# Designing a minibinder for D-aminoacyl-tRNA deacylase

The target, a bacterial D-aminoacyl-tRNA deacylase: MKLVIQRVSHASLEVNGILKGSINKGMVIFVGFGRDDNESMIEPVVRKTLKLRIFSDDKQRMNLSIMDISGDLMIVSQFTLYANTRGGNRPDFLMAMQPSLAEQFFNMFIKSCRSFYSGKIIAGDFGRHMAVEILNDGPVTIILDFDNGKTV

The starting binder, 70 residues long: SKEILKKSLEEMKNLEDYAEIESKDYSIVLAHGFGQYNIQIVDKKKNGAIKLRIVKKKEDAMKFLKEALS

Backbone model:
């Protein structure tokens, strides 16, 4: 499972040309599911992500989580995080989870976020036309790789 | 600039699975897989502001590139 997390001042999501929602101060999670991912990975990944200390405290240190600031959360599925660009081979997505299973994993990921976070959550629609626009806060970008339930 | 737009349209035309285009002003990812085109544009002049489009048709992906990079 791969996550790219962007700290944002604003983000917007359109689905099929219609505004689904926008967020203010918070983070956007791009989540990609790997071919060998299992359901038991979802809760640990969600808990770690919600506890990331990427927001500034009163001393201007990144000591606060999204939960501490009651920030907004946007979640978007991204199979492109599994683009294989190694070794001069043509890039491919062979390590990405197949779409029907990835949709189920995406829905479980969102459900897990909602069970641990009572703040505003805007989620993308898997397999639909989407437009996402992000204004970075920082920028601050966190990349998380999980393989066999272990951070790599 | 007109140069990055021209390169991006050429790369989209010839796109198989994945391409990256880097310039002074933009970082662009083009991807095609699972019946979708994913286009990500990072605007380096705007604090790395991101525009992402997910569409099913190549012509819609090319239309977005023209709108975003004009």
């Amino acid at each position: 499972m791969k996550l790219v997390i962007q700290r944002v001042s604003h983000a917007s999501l359109e689905v099929n040309g219609i505004l689904k929602g926008s967020i203010n101060k918070g983070m956007v999670i791009f989540v990609g599911f790997g071919r060998d991912d299992n359901e038991s990975m979802i809760e640990p990944v969600v808990r770690k992500t919600l506890k990331l200390r990427i927001f500034s405290d009163d001393k201007q240190r990144m000591n606060l989580s999204i939960m501490d600031i009651s920030g907004d959360l946007m979640i978007v599925s991204q199979f492109t995080l599994y683009a294989n660009t190694r070794g001069g081979n043509r890039p491919d997505f062979l390590m990405a989870m197949q779409p029907s299973l990835a949709e189920q994993f995406f829905n479980m990921f969102i459900k897990s976020c909602r069970s641990f976070y009572s703040g505003k959550i805007i989620a993308g629609d898997f397999g639909r036309h989407m437009a996402v626009e992000i204004l970075n806060d920082g920028p601050v970008t966190i990349i998380l790789d999980f393989d066999n339930g272990k951070t790599v | 600039s007109k140069e990055i737009l021209k390169k991006s349209l050429e790369e989209m035309k010839n796109l198989e699975d994945y391409a990256e285009i880097e310039s002074k002003d933009y970082s662009i990812v083009l991807a095609h897989g699972f019946g979708q085109y994913n286009i990500q544009i990072v605007d380096k002049k705007k604090n790395g502001a991101i525009k992402l489009r997910i569409v099913k048709k190549k012509e819609d992906a090319m239309k977005f590139l023209k709108e975003a990079l004009s």

The binder's fourth strand pairs, backbone to backbone, with the target strand running from M130 to N136. Other binder side chains meet a largely hydrophobic patch around target F79, F93 and P99. All structures and binding outcomes here are computed, and none is measured.

Each trial mutates the template, meaning the best binder so far.

## The phenylalanine patch and its surroundings

Do F34->M and R53->Q do anything to binding? The binder's F34, in a loop, rests on target F79, A96 and P99, while R53, on the fourth strand, touches target A131 and forms a salt bridge with E133. Yes, predicted binding is much weaker, and no reliable complex emerges. Losing either the ring or the charge could explain it.

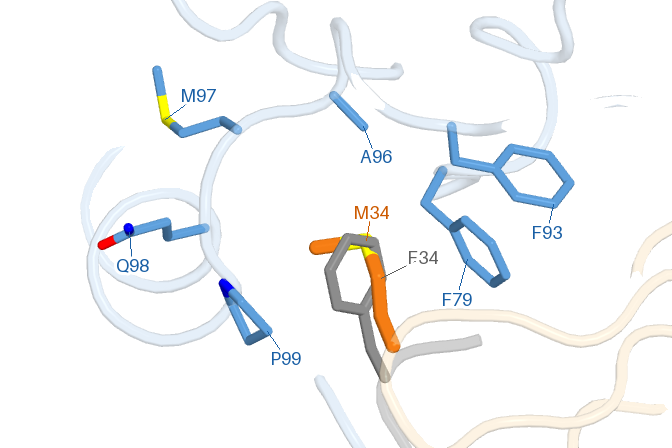
F34->M near target F79, A96 and P99, with the old side chain gray, the new one orange and target residues blue. Dashes in these pictures mark polar contacts in a single prediction; the discussion ignores those that don't recur across predictions.

What should we expect from D17->S with F34->L? Binder D17, in a loop, makes a salt bridge with target R90, and F34 covers the hydrophobic patch. Probably far weaker engagement. The binder's placement becomes uncertain. Serine has no charge to offer R90, and leucine may cover less of the patch than a flat ring.

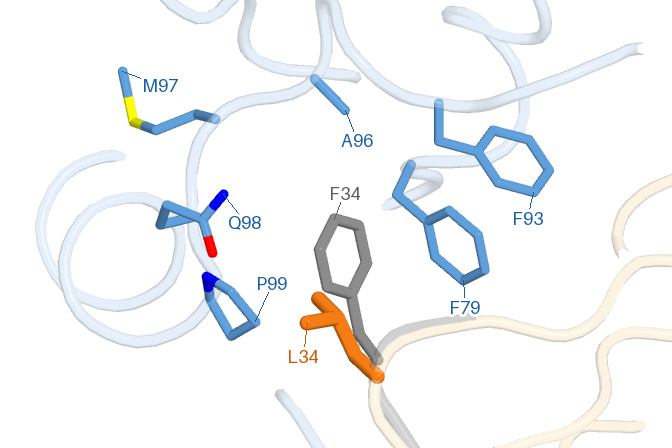
F34->L, overlaid on the earlier pose, near target F79, A96 and P99.

Should we worry about F34->Y with L52->F? Binder F34 lies against target F79, and L52 against target V132, with which it also shares a backbone hydrogen bond. Yes, binding is predicted to worsen sharply, with no dependable pose. Both side chains grow, so crowding is plausible at either site.

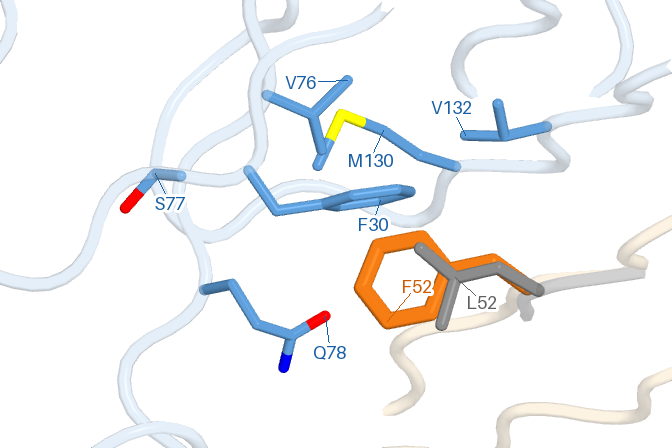
L52->F near target F30, V76, Q78 and V132.

## The paired strand and its neighbors

How do I50->N and K51->H affect affinity? On the binder's fourth strand, I50 meets target I134 through both side chain and backbone, and K51 leans on target E133. Predicted affinity falls steeply, and the model cannot settle on a complex. Asparagine is a poor partner for a greasy isoleucine, and histidine probably loses lysine's attraction to glutamate.

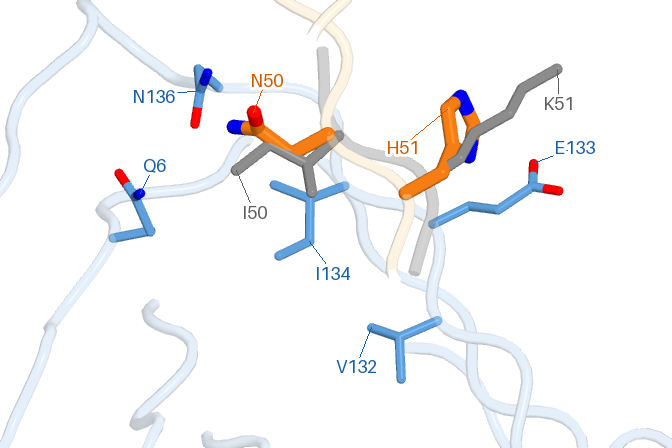
I50->N and K51->H, overlaid on the earlier pose, near target E133 and I134.

Is I50->T with V55->W a gain, a loss or neutral? Binder I50 sits on target I134, while V55, farther along the strand, only grazes target H129. A large predicted loss, without a trustworthy pose. Threonine keeps isoleucine's branching but offers less hydrophobic surface, and tryptophan may be too bulky.

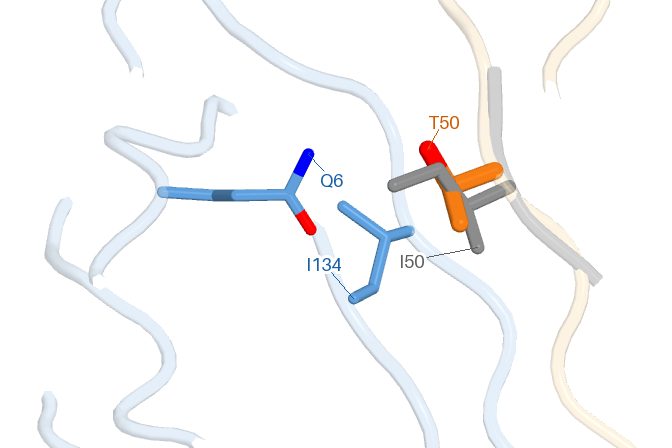
I50->T near target Q6 and I134.

Do D17->L and G33->W change binding? Binder D17 pairs with target R90, and G33, on the second strand, just brushes target F79. Yes, they greatly weaken it in the prediction, leaving the pose unresolved. Leucine cannot form the salt bridge, and tryptophan may not fit where there was no side chain.

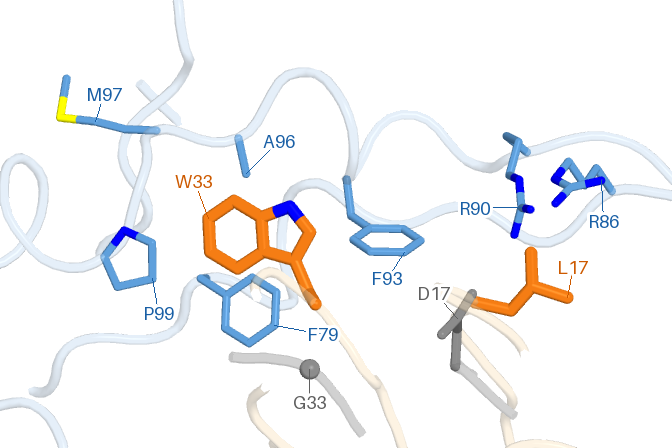
G33->W and D17->L near target F79, R90 and F93.

What follows from V29->S with L52->I? Binder V29, on the second strand, has no lasting target contact, and L52 lies on target V132. Probably much stronger engagement, so this becomes the template.

I52 keeps the backbone hydrogen bond and touches target F30 as well as V132, while binder D17 and A31 now reach target F93. S29 makes no steady contact. Isoleucine suits strands, and serine might shift the binder's own packing, but the trial cannot apportion the credit.

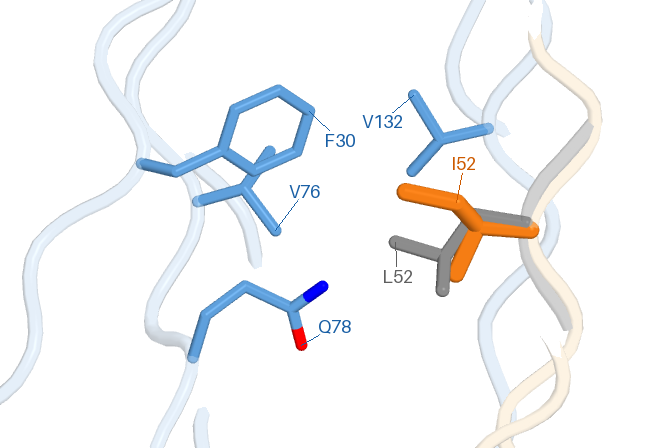
L52->I near target F30, V76, Q78 and V132.

## The middle strands and the rim

Is A31->S with G33->K cause for concern? On the binder's second strand, A31 now touches target F93, and G33 skims target F79. Yes, predicted binding is far worse, and no convincing pose remains. Polar and charged groups probably sit badly against these aromatic rings.

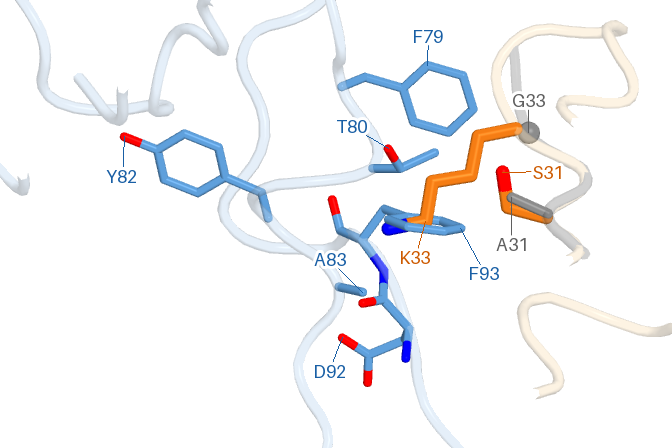
A31->S and G33->K, overlaid on the earlier pose, near target F79 and F93.

What do Q36->Y and A49->E do to affinity? Binder Q36, on the third strand, lightly touches target F79, G127 and R128, and A49, on the fourth, grazes target I134, L135 and N136. Computed affinity drops a long way, and the placement is unreliable. Such faint contacts explain little, though both replacements need more room.

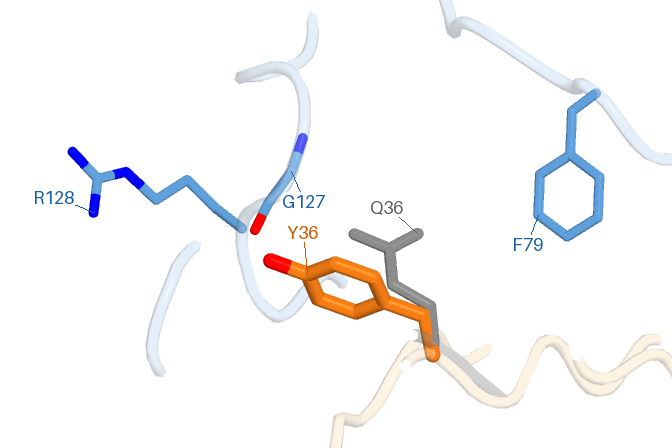
Q36->Y, overlaid on the earlier pose, near target F79, G127 and R128.

Where does N38->H with A49->L land: gain, loss or neutral? Binder N38, on the third strand, hydrogen bonds to target Q78 and touches T80, while A49 barely reaches the target strand. It is a large predicted loss.

H38 rests on target F79 and T80 but lacks the bond to Q78, and L49 meets target L135. Binder A31 trades target F93 for T80, and binder N47 loses a hydrogen bond to the backbone of target G138. The new packing apparently fails to repay what is lost.

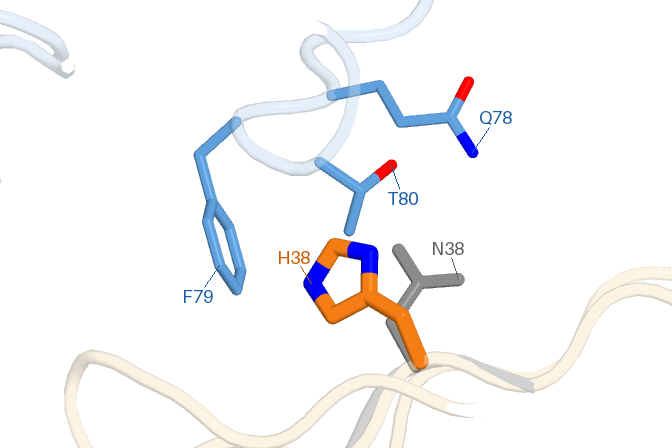
N38->H near target Q78, F79 and T80.

## The loops and the strand pairing

Do E16->K and R53->N matter for binding? The binder's loop residue E16 forms a salt bridge with target R90, as R53 does with target E133. Yes, modelled binding weakens greatly, and no clear pose survives. Lysine probably repels R90, while asparagine is short and uncharged.

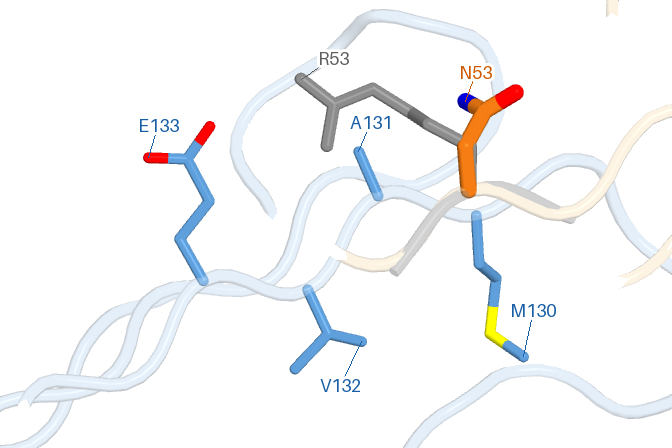
R53->N, overlaid on the earlier pose, near target A131 and E133.

What is the likely consequence of D17->N with I52->L? In the template, binder D17 touches target F93, and I52 contacts target F30 and V132. Probably stronger engagement, and both mutations carry into a new template.

N17 hydrogen bonds to the backbone of target P91. The restored L52 touches target Q78 and V132 and keeps the strand pairing, while binder A31 loses target F93. Asparagine can donate a hydrogen bond where aspartate cannot, which may help, although neither mutation is tested alone.

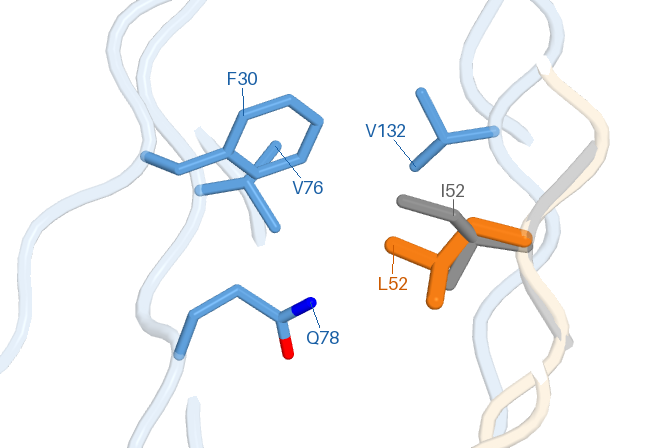
I52->L near target F30, V76, Q78 and V132.

Should N17->D with G48->E make us nervous? Binder N17 bonds to the backbone of target P91, and the backbone of G48, on the fourth strand, bonds to target N136. Yes, binding is predicted to suffer badly, with the pose in doubt. Earlier templates accommodate D17, so suspicion falls more on glutamate crowding the glycine position.

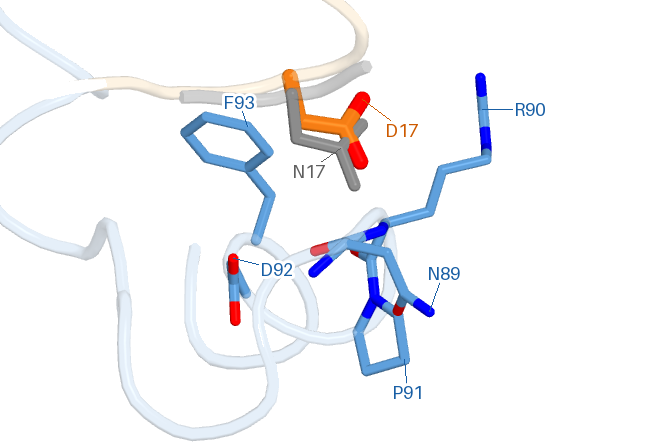
N17->D near target R90, P91 and F93.

How does affinity respond to F34->L with A49->L? Binder F34 now spans target F79, F93, A96 and P99, while A49 still only skims I134 through N136. Predicted affinity decreases sharply, and no credible complex forms. Each mutation has appeared in another losing pair, so lost ring contact and added bulk both remain suspects.

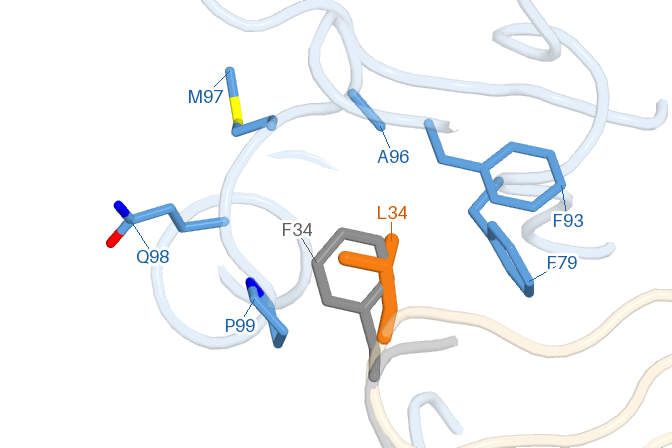
F34->L near target F79, F93, A96 and P99.

Does A49->T with L52->F count as a gain, a loss or neutral? Binder A49 grazes the target strand, and L52 fits against target Q78 and V132. A heavy predicted loss, with no settled pose. A ring may overfill a space that accepts leucine or isoleucine, though threonine could also contribute.

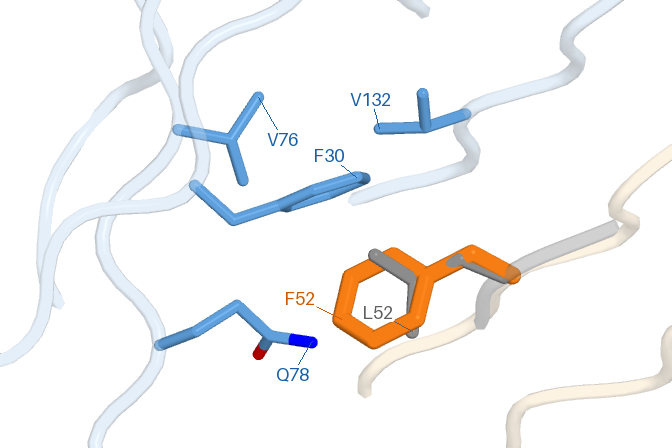
L52->F, overlaid on the earlier pose, near target F30, Q78 and V132.

Do N47->H and R53->N make any difference? The binder's loop residue N47 hydrogen bonds to target N136 and the backbone of G138, and R53 pairs with target E133. Yes, predicted binding is far weaker, and the binder cannot be placed with confidence. Histidine may miss the G138 bond, and asparagine cannot replace the salt bridge.

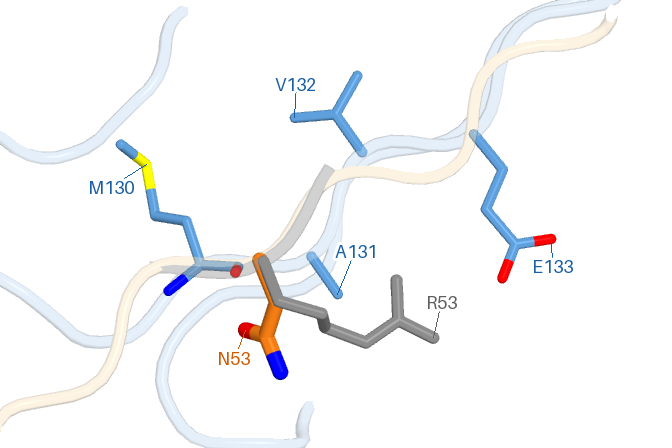
R53->N, overlaid on the earlier pose, near target A131 and E133.

## What the target wants

The best design overall carries D17->N and V29->S, with leucine back at position 52: SKEILKKSLEEMKNLENYAEIESKDYSISLAHGFGQYNIQIVDKKKNGAIKLRIVKKKEDAMKFLKEALS

Its interface is modelled with confidence, and it is predicted to bind far better than the starting design.

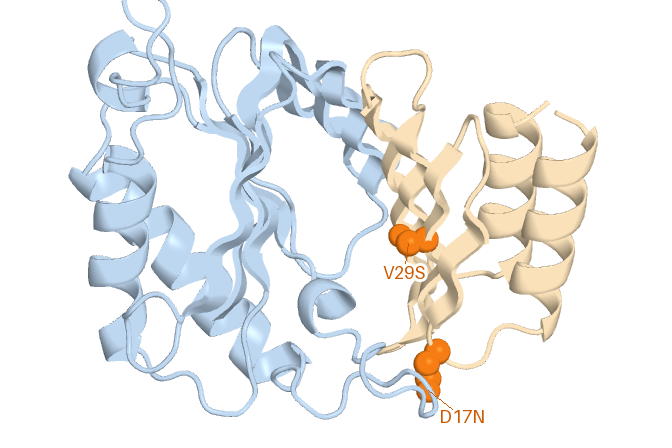
The final complex, with the target pale blue, the binder pale orange and side chains that differ from the start as orange spheres.

The predictions favor an intact strand pairing, with hydrophobic binder residues I50, L52 and I54 against target I134, V132 and M130. Position 52 accepts leucine or isoleucine, and positively charged K51 and R53 suit target E133. On the neighboring patch, they favor aromatics: binder F34 against target F79, F93, A96 and P99, and Y18 against target A83, T85, P91 and F93.

Binder asparagines at 17, 38 and 47 supply hydrogen bonds to target P91, Q78 and G138, respectively. Serine at 29 accompanies the improvement, for reasons the contacts leave unexplained.

Since mutations come in pairs, the warnings are tentative. The predictions disfavor replacing binder F34, putting a polar residue at 50 or a ring at 52, removing the charge at 53 or reversing it at 16, and enlarging the small residues G33, G48 and A49.